# Fitting a minibinder to a phospholipase C/D domain

Target sequence: MIRHYKDESIKYISKEIVLLIHLFRYSKLEDLTKIQNNYFSRKIGIISHYLCDYTCYPHAYRKTYMGNMREHMLYESELNRYSATHEFEKLEFEMLKVSNDSNLTSIVEEYIEKIVSEYMYSEPSFSNDLNFGFLLAYKITSFIIEAIHSYNEEMSYQFI

Starting binder sequence: MSDKDKKDKDKDDDKGFSRFMALIAAAIIYEVFKRFAKESSNPPFKKALIKLLDSFIDFMSDLLGMSKDDVKKAAEDILDKASKKKK

Predicted complex (target, then binder):
Amino acid sequence: MIRHYKDESIKYISKEIVLLIHLFRYSKLEDLTKIQNNYFSRKIGIISHYLCDYTCYPHAYRKTYMGNMREHMLYESELNRYSATHEFEKLEFEMLKVSNDSNLTSIVEEYIEKIVSEYMYSEPSFSNDLNFGFLLAYKITSFIIEAIHSYNEEMSYQFI
Amino acid sequence: MSDKDKKDKDKDDDKGFSRFMALIAAAIIYEVFKRFAKESSNPPFKKALIKLLDSFIDFMSDLLGMSKDDVKKAAEDILDKASKKKK
């Protein structure tokens, strides 16, 4: 019942993000096996899905799956309809920098919490759900690829 | 709690609450992979990102019950709307 609660989920997802980076930092992305490719693709999809849920009003404010199922489904249906005409606003936020710091999980966790906090202090709206969801997932996904790519580039430049 | 209720809740958690947000996530991953592929001057790395993107689209197609073309089209529509704000 608590698997998708924001507080516990953010720590879990932050660990998964860092684990994904560590698992693939010594692998060239062009040399991935089919099994590794499928694993990476599924994990990044799952991570991004959780991140977008953190800025979805029913999930962020703990409108529980048990007592408000119909209300949650109606909200998501309305949000889906709204999205057809939504014009995304690019929200300004600092970049998460690539690091080999031993406390990277805490850094990622604090970064996600900061964006989710900003979302929760904003006015509730479909527009904010979409804009903050785009912001959070874009920043984290870019960070994952940049972190892995930096290792691959560094290794490639050693010998020419 | 019946076996049916347990089954339905597990499936609903994957589909009902997150289907739309999964499309948003798909669009974002599509953009990120395309951006890194465009900006890279490393042909093997560009090819790898395209393969990862294709695998991701297959995964989302399966998860969402949509064709691969429909997933791509939905992602591109979202991204077109997002890019218009730059200018």
């Amino acid at each position: 019942m608590i698997r998708h609660y924001k507080d516990e989920s953010i720590k879990y997802i932050s660990k998964e993000i860092v684990l994904l980076i560590h698992l693939f930092r010594y692998s060239k992305l062009e040399d991935l096996t089919k099994i590794q490719n499928n694993y990476f693709s599924r994990k990044i999809g799952i991570i991004s899905h959780y991140l977008c849920d953190y800025t979805c009003y029913p999930h962020a404010y703990r409108k529980t799956y048990m007592g408000n199922m119909r209300e949650h489904m109606l909200y998501e249906s309305e949000l889906n309809r709204y999205s057809a005409t939504h014009e995304f606003e690019k929200l300004e936020f600092e970049m998460l920098k690539v690091s080999n710091d031993s406390n990277l999980t805490s850094i990622v966790e604090e970064y996600i919490e900061k964006i989710v906090s900003e979302y929760m202090y904003s006015e509730p709206s479909f527009s904010n759900d979409l804009n903050f969801g785009f912001l959070l997932a874009y920043k984290i996904t870019s960070f994952i690829i940049e972190a892995i790519h930096s290792y691959n580039e560094e290794m490639s430049y050693q010998f020419i | 709690m019946s076996d049916k209720d347990k089954k339905d809740k597990d499936k609903d958690d994957d589909k009902g609450f997150s289907r739309f947000m999964a499309l948003i996530a798909a669009a974002i991953i599509y953009e990120v992979f395309k951006r890194f592929a465009k900006e890279s001057s490393n042909p093997p790395f560009k090819k790898a990102l395209i393969k990862l993107l294709d695998s991701f689209i297959d995964f989302m197609s399966d998860l969402l019950g949509m064709s691969k073309d429909d997933v791509k089209k939905a992602a591109e529509d979202i991204l077109d709307k997002a890019s218009k704000k730059k200018k």

The target is a phospholipase C/D domain-containing protein from Peptoniphilaceae, and the site is mostly helical. Helix 2 of the 87-residue binder lies against target Ile44, Ser48, Cys52 and the stretch from Phe134 to Glu146. Binder helix 3 runs from target Leu29 and Glu30 to Gly45, while helix 4 meets target Phe88 and Phe134. All structures and effects of sequence changes described here are computed, not measured.

## The rim and the helix contacts

Trial 1 combines Ser18Gln and Lys51Arg, and the pair is predicted to be tolerated, with no clear gain. Binder residue 18 only grazes the target in either form. Arg51 gains a hydrogen bond to the backbone of target Glu30, but binder helices 2 and 3 lose some packing elsewhere. The starting sequence stays.

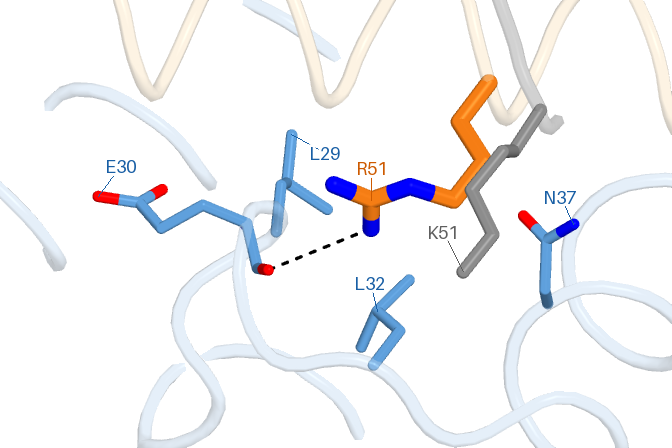
Lys51Arg is shown with the old side chain in gray, the new one in orange, and target Leu29, Glu30, Leu32 and Asn37 in blue. These views use one predicted model apiece and draw its polar contacts as dashes; the description keeps to bonds found in a majority of the models.

In trial 2, Asp14Phe makes the modelled interaction stronger. The aspartate, in binder helix 1, has no lasting contact, whereas the phenylalanine rests on target Gly45, Ile46 and His49. Glycine leaves a helix surface open, and a flat ring probably covers it better than a carboxylate that prefers water. Binder Asp10 also gains a salt bridge to target Arg42. Phe14 is carried forward.

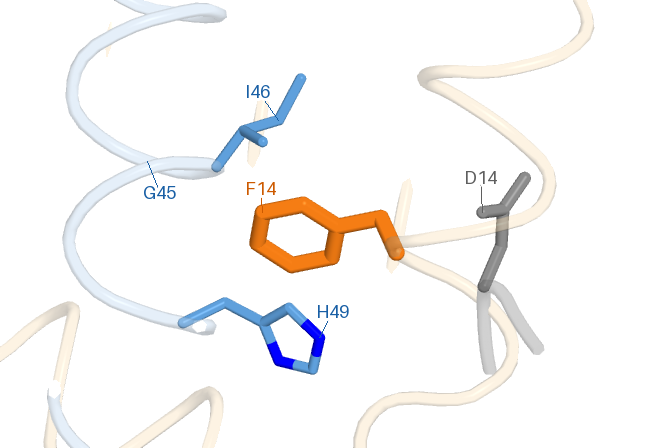
Asp14Phe is shown beside target Gly45, Ile46 and His49, with the old binder laid onto the new pose.

Trial 3 pairs Ile29Val with Ala82Tyr, and computed binding goes up. The shorter Val29 still touches target Ile44 but no longer Ser48. Tyr82 keeps the alanine's partners, target Phe88 and Phe134, and also reaches Lys90. A ring plausibly suits these aromatic neighbors, though the two effects cannot be separated. Both changes are kept.

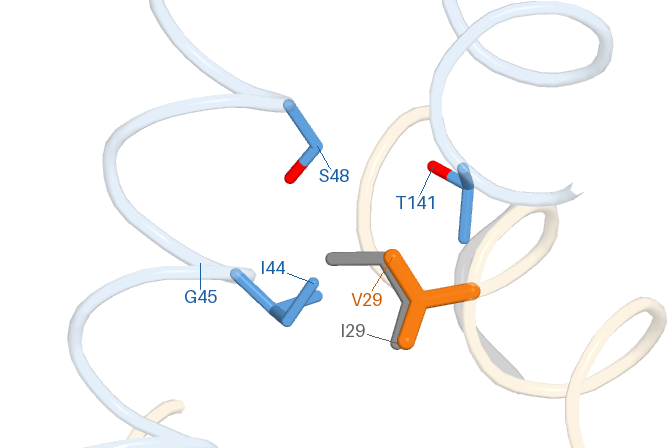
Ile29Val is shown with target Ile44, Gly45, Ser48 and Thr141.

## Around binder helix 3 and its neighbors

Leu49Tyr, in trial 4, is disfavored by the calculation. The leucine only brushes target Ile145, while the tyrosine contacts target Leu29 and hydrogen-bonds to His149. However, binder Leu52 loses target Leu29, and binder Phe36 loses target Ser142. The ring may make its contacts at its neighbors' expense. Leu49 stays.

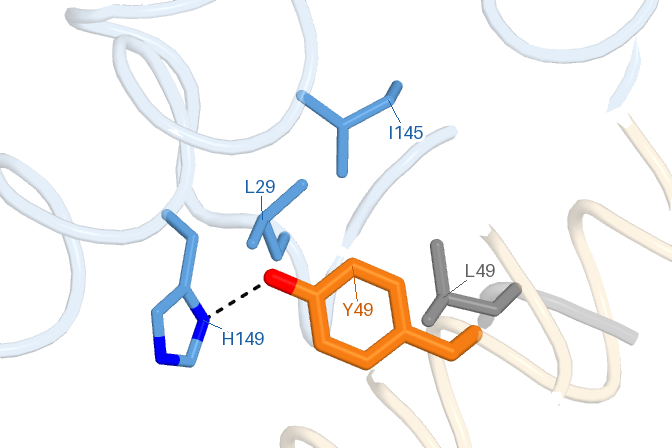
Leu49Tyr is shown with target Leu29, Ile145 and His149.

With Phe45Met in trial 5, the binder is predicted to bind more weakly. Both side chains touch target Leu29 and His149, but binder Leu52 again loses its contact with target Leu29. A flexible methionine may support this corner less well than a broad, rigid ring. Phe45 is retained.

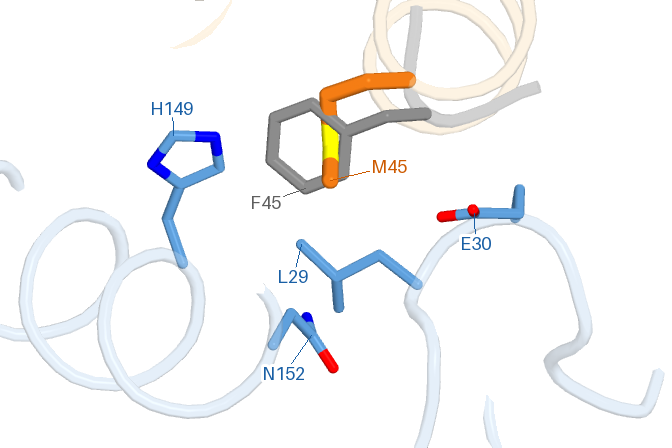
Phe45Met is shown with target Leu29, Glu30, His149 and Asn152.

Trial 6 introduces Asp13Asn, which leaves computed binding about level. The aspartate's hydrogen bond to target Tyr50 disappears, and the asparagine finds no stable partner. That bond seems to contribute little, and the best design so far is unchanged.

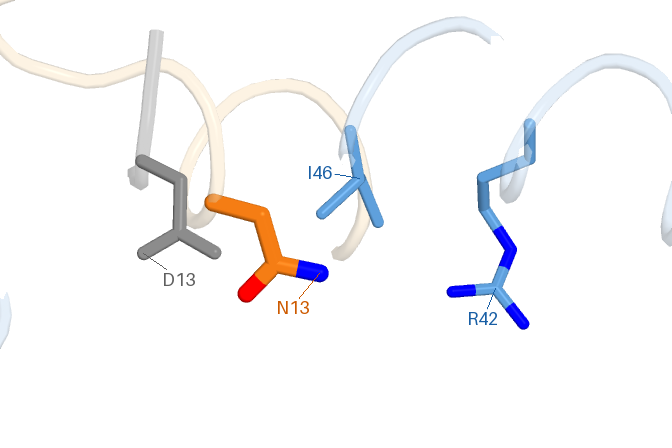
Asp13Asn is shown near target Arg42 and Ile46, with the old binder laid onto the new pose.

In trial 7, Pro44Ala and Phe59Leu together weaken the modelled interaction. Binder residue 44 still touches target Glu30, and residue 59 still touches target Arg42, so the contacts do not explain the result. The loss of proline's rigidity or of a ring beside the arginine could matter. Neither change is kept.

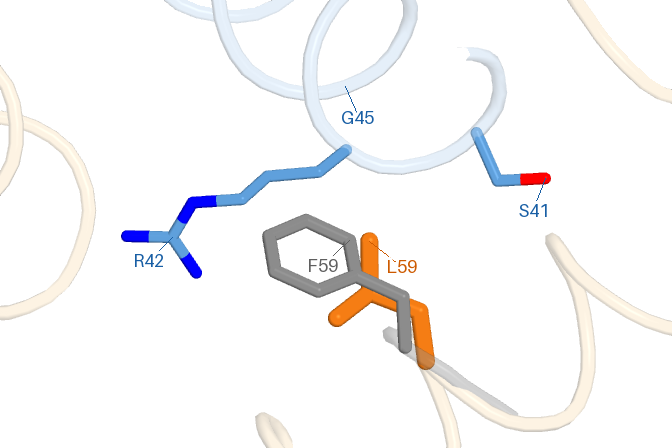
Phe59Leu is shown with target Ser41, Arg42 and Gly45.

Trial 8 combines Val29Leu and Lys86Glu, and is predicted to be damaging. Binder Leu29 adds target Thr141 to the valine's contact with Ile44, and Glu86 replaces a like-charge encounter with target Lys90 by a salt bridge. Yet binder Phe56 loses a backbone hydrogen bond to target Ser41. The larger leucine may hold the helices off the surface, but neither change is isolated. Both are dropped.

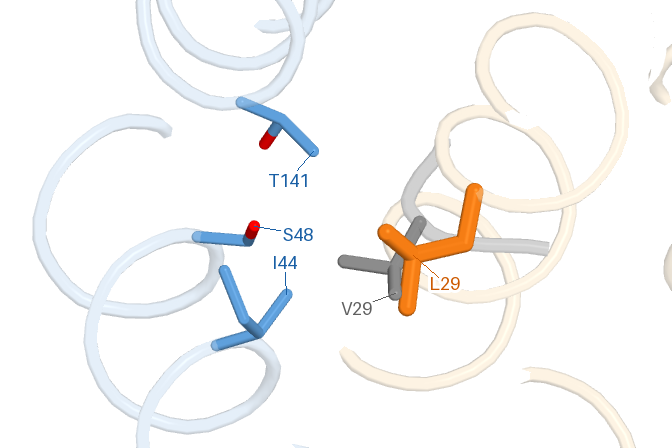
Val29Leu is shown with target Ile44, Ser48 and Thr141.

For Asp13Ala with Phe45Met, in trial 9, computed binding goes down. Binder Ala13 cannot hydrogen-bond to target Tyr50, and Met45 repeats the pattern of trial 5, with binder Leu52 parting from target Leu29. Since the methionine is disfavored alone, it is the likelier cause. The pair is discarded.

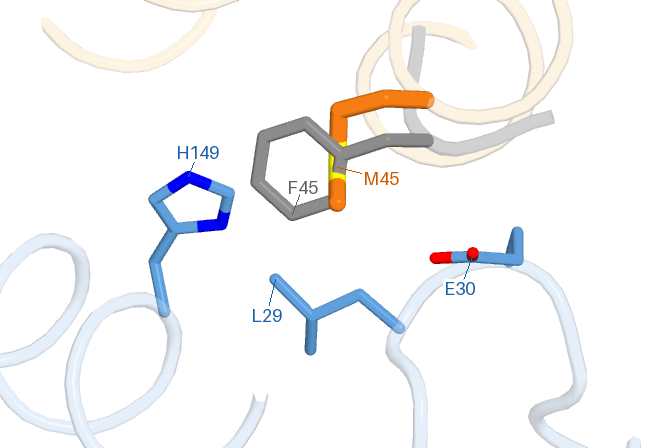
Phe45Met is shown with target Leu29, Glu30 and His149.

Pro44Met and Lys81Asn, in trial 10, are predicted to be tolerated but bring no advantage. Binder Met44 touches target Glu30 as the proline does. Asn81 gives up the lysine's hydrogen bonds to the backbone of target Ser83 and Ala84, and just skims His86. Neither the proline nor those bonds appear essential, and the best design so far stands.

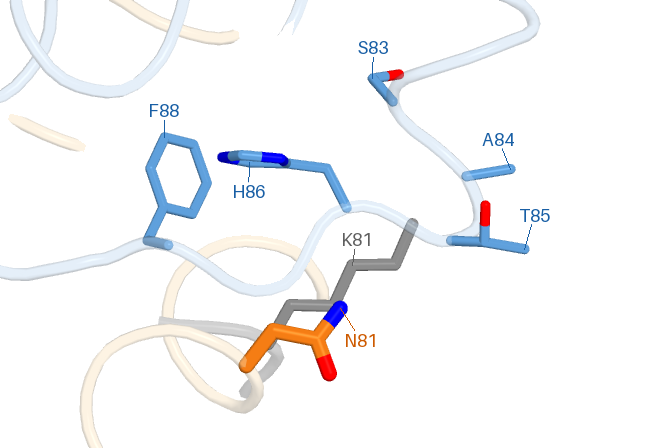
Lys81Asn is shown with target Ser83, Ala84, Thr85, His86 and Phe88.

## Along binder helix 2

Trial 11 makes the single change Ile28Ala, and the binder is predicted to bind much more tightly. Alanine keeps the isoleucine's partners, target Phe134, Ala137 and Tyr138. Farther along the helix, binder Ile24 gains target Leu130 and Phe134, and binder Met21 gains target Cys56, although binder Phe56 loses target Ser41. The branched isoleucine probably props the helix away from the target, while a methyl group lets it settle. Ala28 is carried forward.

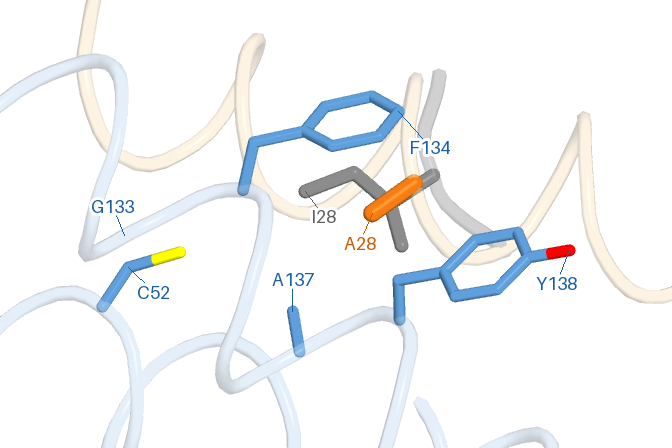
Ile28Ala is shown with target Cys52, Gly133, Phe134, Ala137 and Tyr138.

Val32Arg, in trial 12, is predicted to be severely damaging. The arginine keeps the valine's contacts with target Tyr138, Thr141 and Ser142, and adds a hydrogen bond to Ser142 and a salt bridge to Glu146. These contacts alone do not account for the loss. Crowding a long, charged side chain into a space suited to valine, and stripping away its water, may cost more than the new bonds return. Val32 stays.

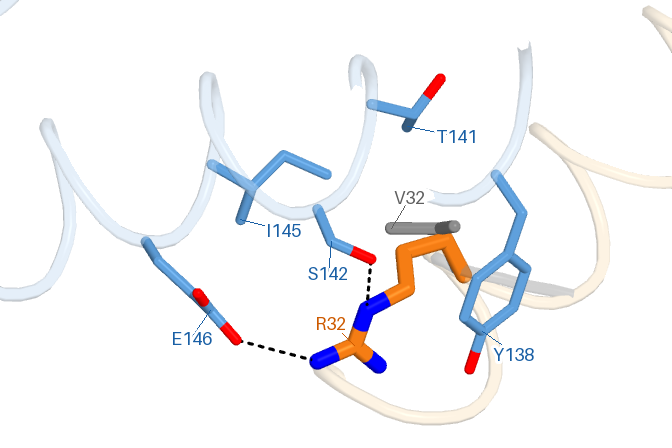
Val32Arg is shown with target Tyr138, Thr141, Ser142, Ile145 and Glu146.

Trial 13 joins Ile24Tyr with Met60Glu and is favored by the calculation. Binder Tyr24 keeps target Phe88 and Leu130, gives up Phe134, and both touches and hydrogen-bonds to His86. Met60 hardly reaches target Gly45, whereas Glu60 hydrogen-bonds to target His49. Binder Gly16, Ser18 and Phe20 also gain hydrogen bonds to target His72 or Glu76. Each new side chain gives a histidine a polar partner, which may help, but their shares are unknown. Both are kept.

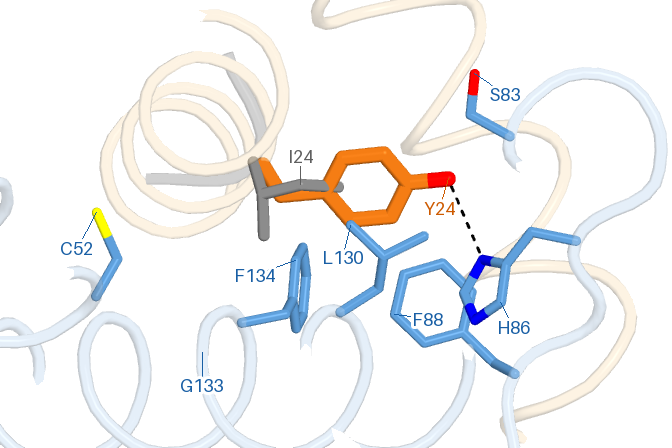
Ile24Tyr is shown with target Ser83, His86, Phe88, Leu130 and Phe134 among its neighbors.

With Met21Ile and Phe59Tyr in trial 14, the modelled interaction gets weaker. Binder Met21 reaches target Cys52, Cys56, Leu79, Asp129 and Leu130, while isoleucine retains only Cys52 and Leu79. Tyr59 meets target Arg42 and Gly45 just as the phenylalanine does. Hydrogen bonds from binder Gly16, Ser18 and Arg19 to target His72 and Glu76 are lost. The pair is not kept.

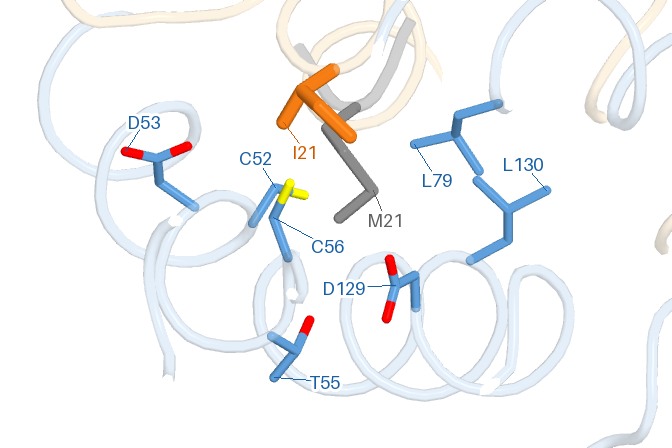
Met21Ile is shown with target Cys52, Cys56, Leu79, Asp129 and Leu130 among its neighbors.

Trial 15 tests Met21Ile alone, and computed binding goes down. Of the methionine's partners, isoleucine now keeps only target Cys52 and Cys56. Binder Gly16 and Arg19 lose backbone hydrogen bonds to target His59, His72 and Glu76. This pocket seems to need the reach of an unbranched chain, which could also explain trial 14. Met21 stays.

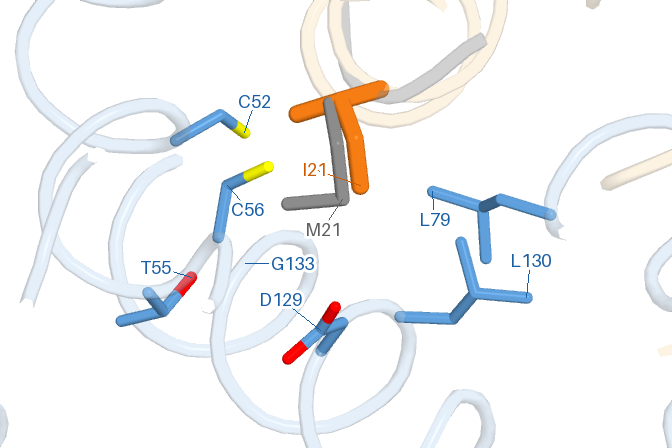
Met21Ile is shown with target Cys52, Thr55, Cys56, Leu79, Asp129, Leu130 and Gly133.

## The assembled interface

The best design overall comes from trial 13 and carries Asp14Phe, Ile24Tyr, Ile28Ala, Ile29Val, Met60Glu and Ala82Tyr. It is predicted to bind far more tightly than the starting design, and its interface is modelled with confidence.

Final binder sequence: MSDKDKKDKDKDDFKGFSRFMALYAAAAVYEVFKRFAKESSNPPFKKALIKLLDSFIDFESDLLGMSKDDVKKAAEDILDKYSKKKK

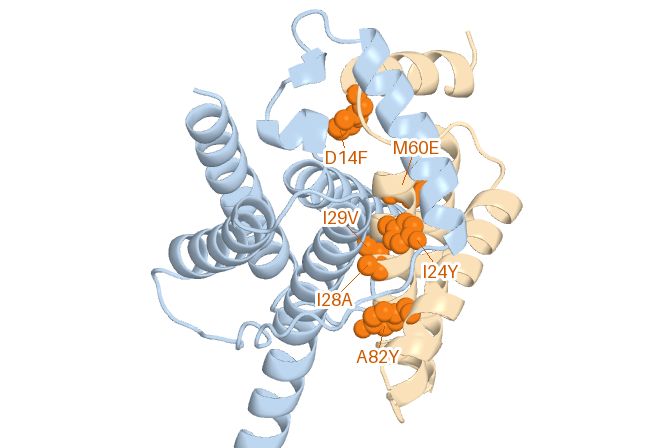
The final complex is shown with the target in pale blue, the binder in pale orange, and side chains that differ from the start as orange spheres.

## What the target asks of a binder

The predictions favor a closely seated binder helix 2. It needs a long, flexible methionine at position 21 for the pocket around target Cys52 and Leu130, a small alanine at 28 against target Phe134, Ala137 and Tyr138, and a compact, nonpolar valine at 32 beside target Thr141. In helix 3, they favor Phe45 against target Leu29 and His149.

Other preferences rest on paired changes and are less certain: binder Val29 by target Ile44, Tyr82 by target Phe88 and Phe134, Tyr24 and Glu60 as partners for target His86 and His49, and an aromatic residue at 59 by target Arg42. Binder Phe14 is favored when introduced, but is not among the final contacts.

The calculations argue against isoleucine at binder positions 21 and 28, arginine at 32, methionine at 45 and tyrosine at 49. On this surface, an added hydrogen bond or salt bridge does not ensure stronger predicted binding, and the size and shape of the side chain appear to matter more.